# Side-chain swaps in a minibinder for a 2-oxoacid:acceptor oxidoreductase family protein

The target was a 2-oxoacid:acceptor oxidoreductase family protein from Candidatus Helarchaeota archaeon.

Target sequence, possibly a single domain: MRIWNMLICGIGGQGVMLIKRILENAALREKLQGGKIRKMIGAEKHGLSQREGATDVYTRFLILEPNEKYDDLLLTSPTLFYGDADLAIGVEPVELLRNAIYFSEKTFIILNTRSFPPCAVISGLMEYPSIETIVNAIKDISGSSKILLVDASTIAIERFNNALRTNMILLGVTYATNHLPLKLSSIQAVIREKVPEPDDNLTAFDYGIETGKKLMESI

Starting binder sequence: EEFKEISLKEFKKISKKFKKLFKWFKENLDDDDFDDDFDEDFDDEIFNKRLKKASKYAKENGKKFVQFGKAIGEFDKNGKLVKLYLINGNEIDL

The predicted pose of the binder on its target:
Amino acid sequence: MRIWNMLICGIGGQGVMLIKRILENAALREKLQGGKIRKMIGAEKHGLSQREGATDVYTRFLILEPNEKYDDLLLTSPTLFYGDADLAIGVEPVELLRNAIYFSEKTFIILNTRSFPPCAVISGLMEYPSIETIVNAIKDISGSSKILLVDASTIAIERFNNALRTNMILLGVTYATNHLPLKLSSIQAVIREKVPEPDDNLTAFDYGIETGKKLMESI
Amino acid sequence: EEFKEISLKEFKKISKKFKKLFKWFKENLDDDDFDDDFDEDFDDEIFNKRLKKASKYAKENGKKFVQFGKAIGEFDKNGKLVKLYLINGNEIDL
Repeated sequence: MRIWNMLICGIGGQGVMLIKRILENAALREKLQGGKIRKMIGAEKHGLSQREGATDVYTRFLILEPNEKYDDLLLTSPTLFYGDADLAIGVEPVELLRNAIYFSEKTFIILNTRSFPPCAVISGLMEYPSIETIVNAIKDISGSSKILLVDASTIAIERFNNALRTNMILLGVTYATNHLPLKLSSIQAVIREKVPEPDDNLTAFDYGIETGKKLMESI
Repeated sequence: EEFKEISLKEFKKISKKFKKLFKWFKENLDDDDFDDDFDEDFDDEIFNKRLKKASKYAKENGKKFVQFGKAIGEFDKNGKLVKLYLINGNEIDL
């Protein structure tokens, strides 16, 4: 018996909710097909800040081995306890750091390195911290050294001429790390069946997988 | 609302993580208003004072479980802490 915990951090409009929805629907698809995932529960937190507002999502899977018998009441909270994250995806770097209380030495972290600067930074009132500074803080606070960096936003713009593809590229990178307890076919089926512009989003997702494979080879 | 058994060592780790996080944001962005009550709950000095009060209360009143801040202590009949639990420790209220 295993509880798998995930956190996705970003700003509203960056597709954080869509990633969560895809993962939960893929898990549901696998459950209905007799897979190991017995229960999924999640939550969303929307905050207002000096920018367009933080959006953090939590998803938790109850995973059983085929012969495991077990109390269904063990997965009741939709939010993570401190240090419980198995996987964290930062769509926005400062928002990932803001959630470092949920990370520990076990957490695998995927960070999109392109920032979404708040109005104060754009108008010259403050500076956005460097990615190196943010990464070092995450390591120091969480104890995790398992941080994979990718500029999925630049790939989305330059490769696909569409910043909205950032989330599918990040999801593809995430799949390639082997830290998702989901089948590729389940994720692809959900994108094909439930996501707008399914051909374009599948192409971005597949590109993300190839990108993630290359990144994992160099670590 | 759930609570989780936690050791004093694990509690101190969480406290250190929050202190580092508050310090980083204050020094680098000065834009985050982390809950001051939450920071107080993880202050070592305040925690120790609250624990001593809870232990005394438990012994004097024959109570096995006493809540102090976001923690619940389980005490024996002599007021010695047997187990520690953290209440809704991963919930952030805005």

All structures and binding outcomes here were predicted by computation, and none was measured.

## 1. L86->F

With L86->F in the binder's fourth strand, predicted affinity improved. The leucine had rested against the target's F81 and Y82, whereas the phenylalanine made no lasting contact. Elsewhere, the binder's E2 gained a hydrogen bond to the backbone of target S77, so the benefit may have been indirect. This variant became the best design so far.

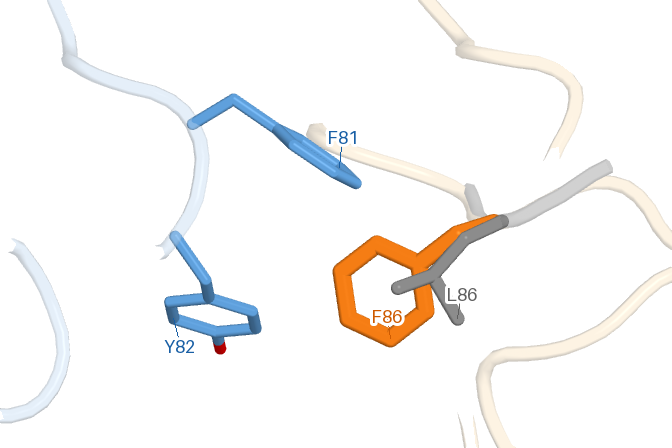
L86->F beside target F81 and Y82, with the old side chain in gray, the new one in orange and target residues in blue. Here and below, any dashes link polar atoms that lie close in one sampled model; the text goes by what most predictions agree on, which may be fewer bonds.

## 2. L29->K

L29->K, in the binder's first helix, was likely to be highly detrimental to binding compared with the best design so far. The leucine had sat against the target's V94, M126 and P129, all nonpolar. The variant could not be placed reliably on the target, plausibly because a charged lysine is costly to bury in such a patch. The swap was dropped.

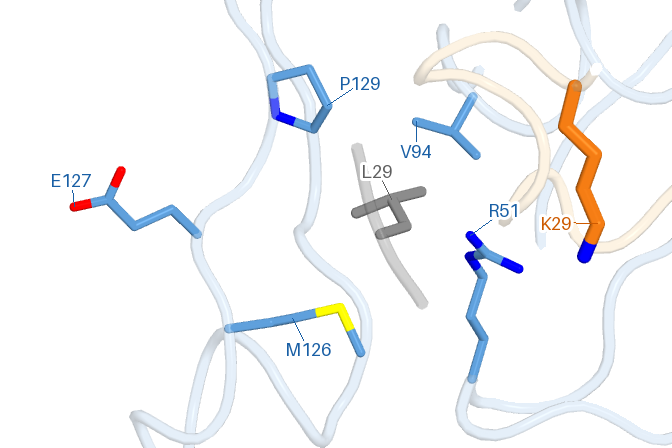
L29->K laid onto the earlier pose, near target V94, M126 and P129.

## 3. L29->K and N90->P

The variant combining L29->K with the loop swap N90->P was predicted to bind far less tightly than the best design so far. The binder's N90 had made no persistent contact, and again no trustworthy complex emerged. Since the lysine alone had done similar damage, this said little about the proline except that it offered no rescue. Neither swap was kept.

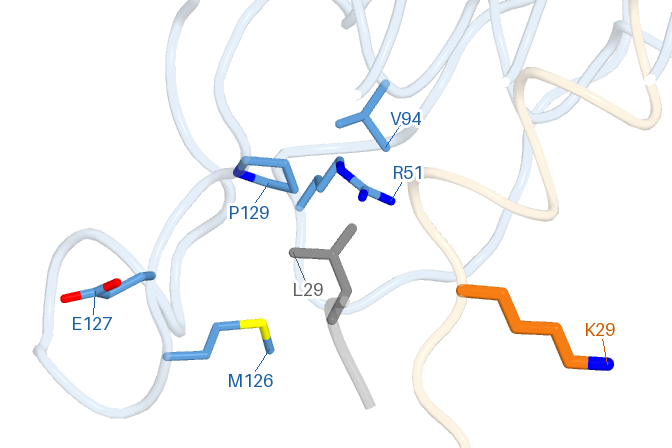
L29->K from the double variant, overlaid on the earlier pose near target V94, M126 and P129.

## 4. F34->W and F86->D

Under F34->W in the binder's second helix and F86->D in its fourth strand, predicted affinity went down sharply. The phenylalanine at 34 had only grazed target R98, and the larger tryptophan lay against it. Aspartate at 86, like the phenylalanine before it, had no stable contact, but the hydrogen bond from binder E2 to the target's S77 backbone disappeared. Aspartate is poorly suited to strands and may have unsettled this one, though either swap could have been responsible. Both were discarded.

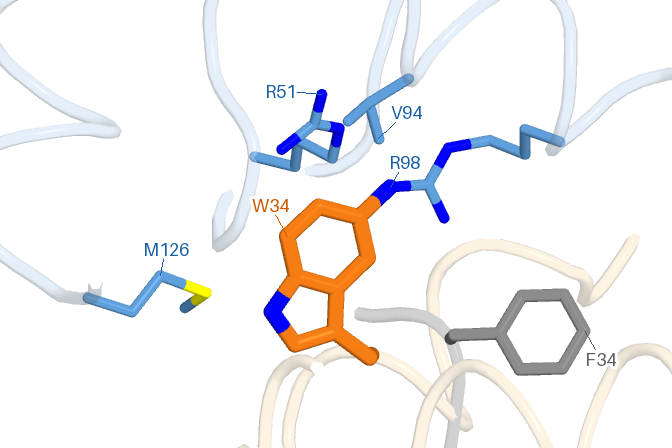
F34->W with target R51, V94, R98 and M126.

## 5. D31->P and F42->M

The loop swaps D31->P and F42->M together weakened predicted binding. The binder's D31 had formed a salt bridge with target R98, which proline could not replace. Neither residue at position 42 engaged the target consistently. Binder D33 gained a hydrogen bond to the backbone of target R51, but the pair was still set aside. The lost salt bridge was the most visible suspect, although the swaps were not separated.

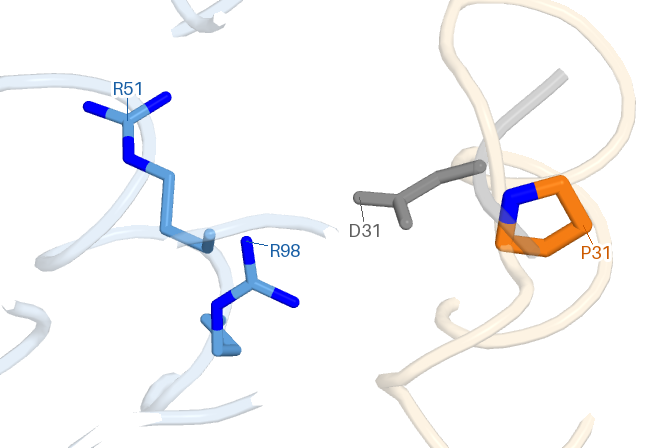
D31->P near target R51 and R98.

## 6. F34->L

With F34->L alone, predicted affinity was compromised. Both side chains merely brushed target R98, while binder D33 gained contact with target Q50 and a hydrogen bond to the R51 backbone. These contacts did not explain the decline. The phenylalanine may have helped shape the binder's second helix, and it stayed.

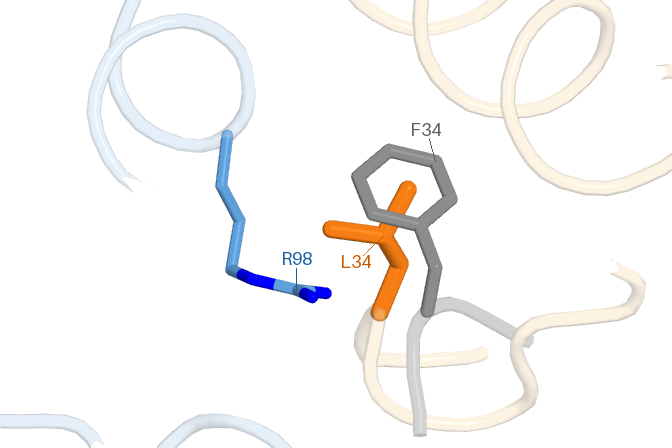
F34->L next to target R98.

## 7. K17->R and D31->G

K17->R in the first helix, paired with D31->G, was likely detrimental to binding. The binder's K17 had lain against target I101 and I141 and hydrogen-bonded to the backbone of F103. Arginine kept the I141 contact but traded the others for a salt bridge with target E105 and hydrogen bonds to the backbones of I141 and S142. Binder K13 also paired with E105.

Meanwhile, glycine at 31 gave up the salt bridge to target R98. New polar contacts did not add up to a better design, and neither swap was carried forward.

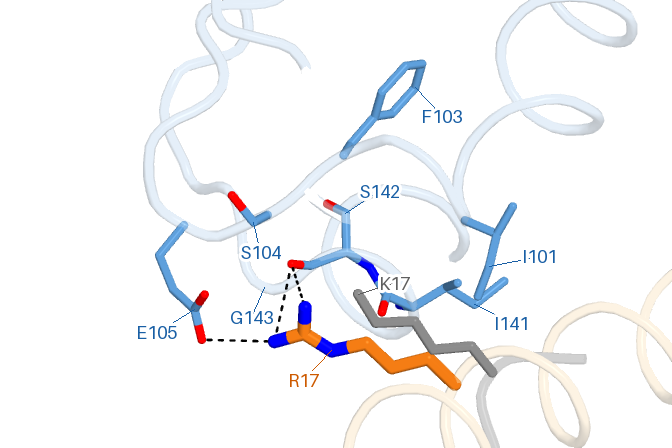
K17->R among target I101, F103, E105, I141 and S142.

## 8. D32->A

The D32->A variant, altered in the second helix, was predicted to bind less tightly than the best design so far. The aspartate had only skimmed target Q50, and alanine made no regular contact. So faint an interaction hardly accounted for the loss. Perhaps the negative charge stabilized the start of the helix or suited the target's nearby arginines. D32 was retained.

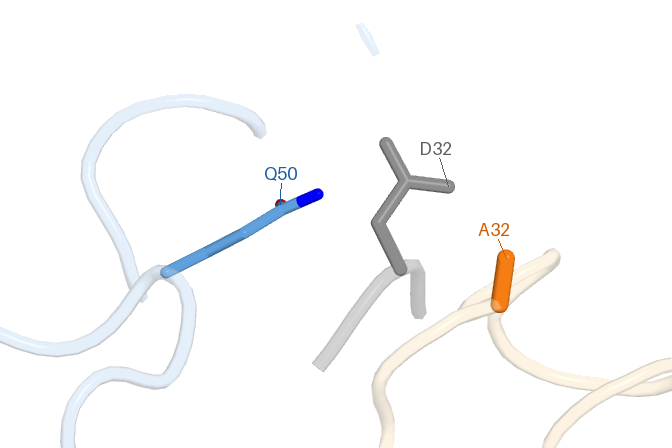
D32->A beside target Q50.

## 9. D31->Y

Under D31->Y, computed affinity fell. The tyrosine settled against target Q50 and R51, but the aspartate's salt bridge to R98 was gone. This swap isolated position 31, and it agreed with the proline and glycine variants: each lost the bridge and fared worse. The charge pair therefore seemed worth more than the added aromatic surface, and the aspartate stayed.

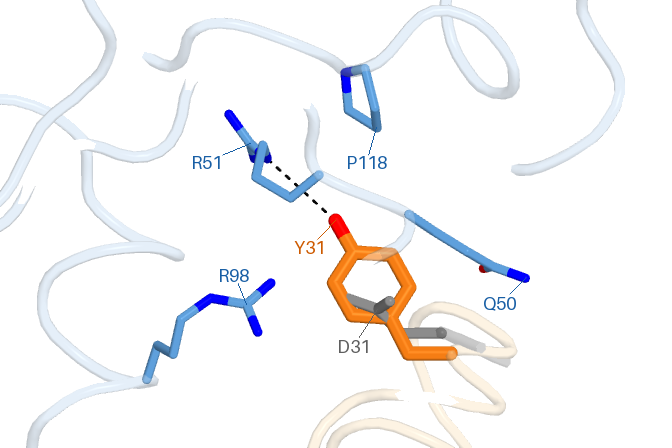
D31->Y with target Q50, R51, R98 and P118.

## 10. L21->D

L21->D, in the first helix, greatly weakened predicted binding. The leucine had nestled against target L97 and I141, and without it the model found no dependable binding arrangement. A carboxylate there would have to shed water with no charged partner to compensate, and aspartate also favors helices less than leucine does. Both effects probably counted against the swap, which was rejected.

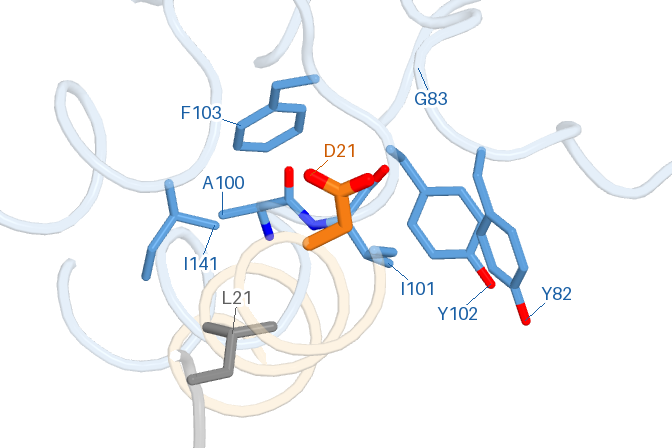
L21->D superimposed on the earlier pose, near target A100, I101 and I141.

## 11. F25->V and L29->F

For F25->V with L29->F, both in the first helix, predicted affinity was severely compromised. The binder's F25 had covered target V94, L97 and R98, while L29 met V94, M126 and P129. The variant's position on the target was too uncertain to assign new contacts. Both replacements were hydrophobic, which suggested that shape mattered too: valine may have left a gap, or phenylalanine may have crowded its site. Both original residues stayed.

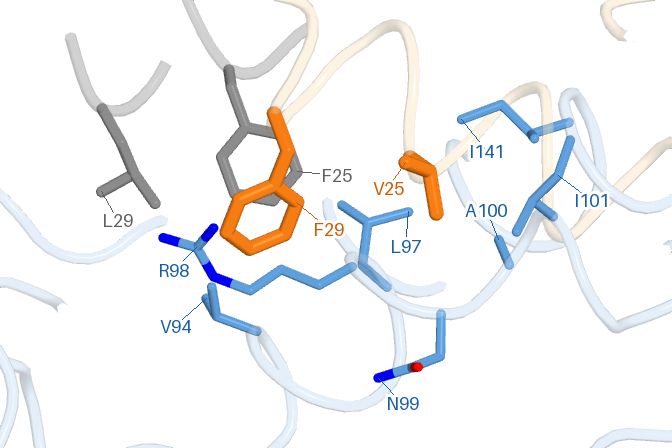
F25->V and L29->F laid onto the earlier pose, near target V94, L97, R98 and I101.

## 12. K17->E

K17->E was likely to be strongly detrimental to binding, and no credible complex was obtained. Lysine had offered a long hydrocarbon stem to target I101 and I141 and a hydrogen-bond donor to the F103 backbone. Glutamate is shorter, cannot normally donate that bond and might be repelled by target E105, which arginine had reached from this position. The lysine was kept.

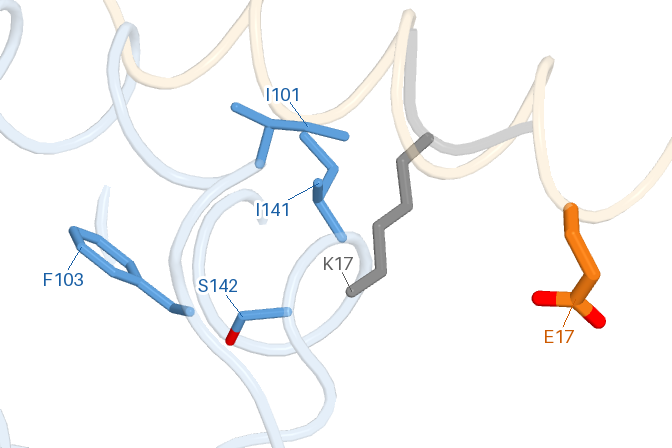
K17->E overlaid on the earlier pose, with target I101, F103, I141 and S142.

## 13. K17->S and L21->M

The variant carrying K17->S and L21->M was expected to bind much less tightly than the best design so far. It had no well-defined placement on the target. Serine was probably too short to reproduce the lysine's contacts with target I101, I141 and F103, and flexible methionine may have fitted L97 and I141 less snugly than leucine. Their separate effects remained unknown, and both were dropped.

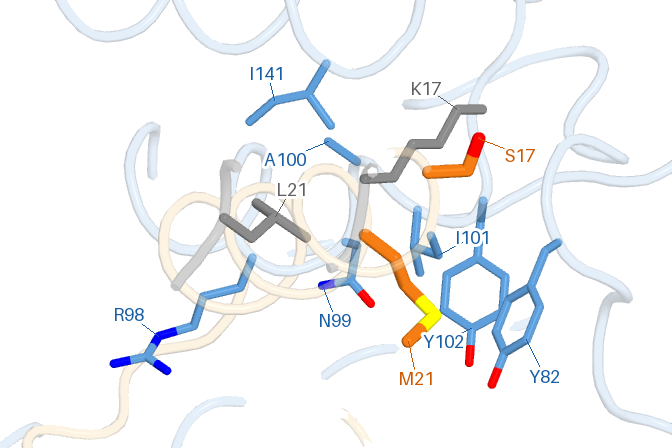
K17->S and L21->M placed on the earlier pose, near target Y82, A100, I101 and I141.

## 14. N28->S

Under N28->S, late in the first helix, predicted affinity dropped steeply. The asparagine had made only glancing contact with target E127, P129 and T133, yet the serine variant could not be docked with any certainty. The contacts did not explain so large an effect, and the asparagine remained.

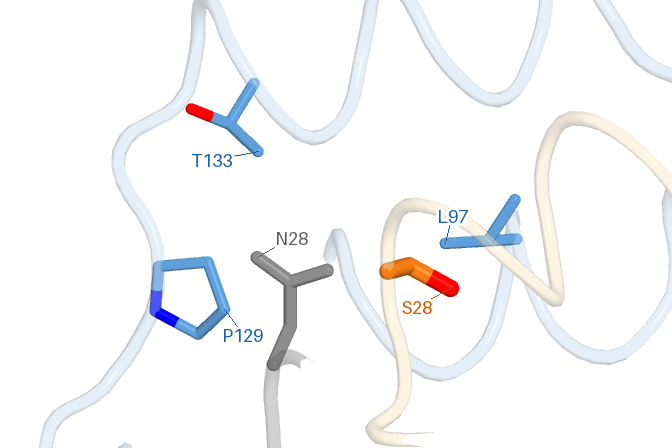
N28->S laid onto the earlier pose, near target L97, P129 and T133.

## 15. F18->Y and N28->Q

F18->Y and N28->Q, both in the first helix, greatly weakened predicted binding and left the complex unresolved. The binder's F18 had rested on target Y82 and I101, where an added hydroxyl might have been buried without a partner. Glutamine lengthened the side chain at 28, a position that had already proved sensitive. Either could have caused the decline, and neither was kept.

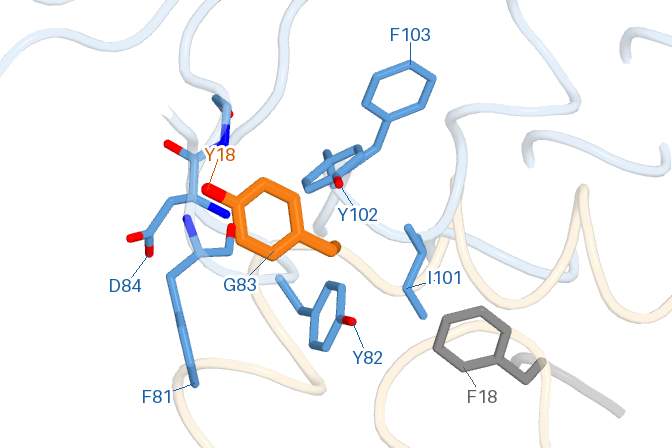
F18->Y superimposed on the earlier pose, near target F81, Y82, I101 and F103.

## 16. F86->K and N88->S

With F86->K in the fourth strand and N88->S in the following loop, predicted affinity was badly compromised. Neither original residue had held a lasting target contact, and the variant gave no reliable complex, so the contacts offered no explanation. Both variants with a charge at binder position 86 fared very poorly, hinting at a hydrophobic role there, though each carried a second swap. This pair was discarded.

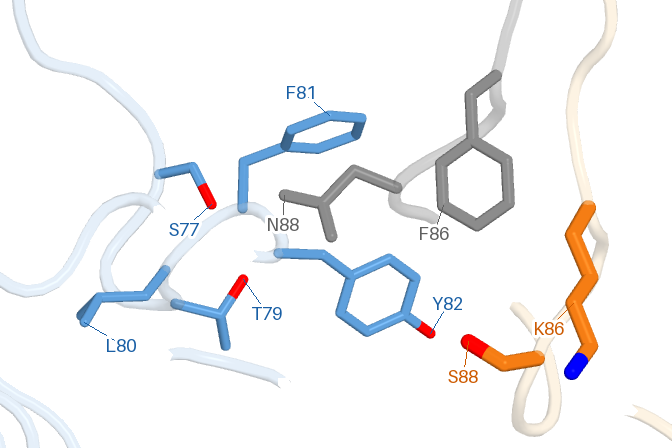
F86->K and N88->S overlaid on the earlier pose, near target S77, T79, F81 and Y82.

## 17. A71->L and N90->P

A71->L in the third strand, together with N90->P, was likely beneficial for binding relative to the best design so far. Position 71 stayed clear of the target before and after. The proline at 90 came to rest against target P78, where asparagine had made no steady contact. Binder D39 also gained contact and a hydrogen bond with target Y82, and the backbone of binder N88 hydrogen-bonded to target S77.

Proline may have stiffened the loop in a useful shape, and leucine may have adjusted the binder's own packing, but the credit could not be divided. Both swaps were carried forward.

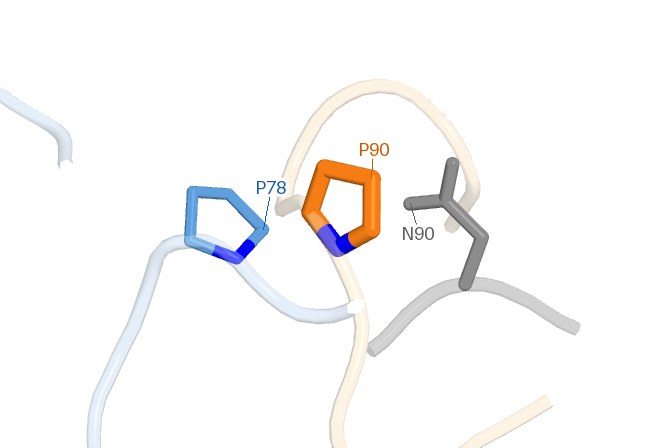
N90->P beside target P78, with the old binder laid onto the new pose.

## The final design

The last variant was the best overall, carrying L86->F, A71->L and N90->P. Its modelled interface was confident, and it was predicted to bind far better than the starting design.

Final sequence: EEFKEISLKEFKKISKKFKKLFKWFKENLDDDDFDDDFDEDFDDEIFNKRLKKASKYAKENGKKFVQFGKLIGEFDKNGKLVKLYFINGPEIDL

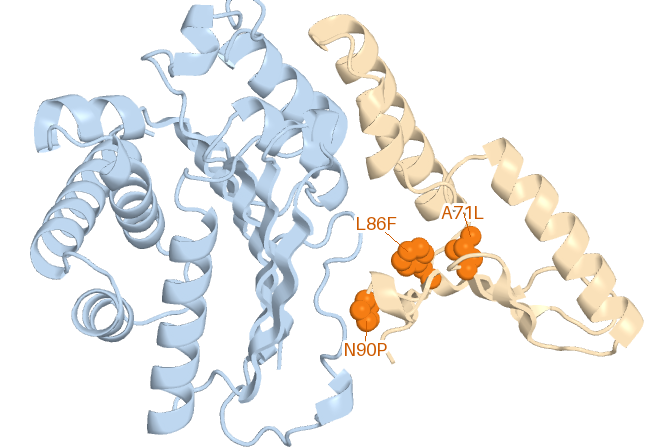
The final complex, with the target in pale blue, the binder in pale orange and side chains that differ from the start as orange spheres.

## What this target wants from a binder

The predictions favored a first helix with closely fitted hydrophobic side chains. Binder F18 met target Y82 and I101, and L21 met L97, A100, I101 and I141. F25 and L29 shared target V94, while W24, never swapped, spanned L97, P129, T133, I134 and A137.

Around this core, the predictions favored a long, positive side chain at binder position 17, asparagine at 28, aspartate at 31 and 32, and phenylalanine at 34. In the final model, binder D31 and D37 paired with target R98, and binder E2, K4 and K20 with target R60, D84 and D140, respectively.

A second patch lay along the target's T76 to Y82 loop. In the final model, binder F42 and F86 both lay against target F81, D39 and N88 supplied hydrogen bonds, and P90 met P78.

The predictions argued against placing charge at binder positions 21 or 29, reversing it at 17, or giving up the salt bridge at 31. They also counselled caution with mild-looking swaps in the first helix, even at a residue that made only light contact with the target.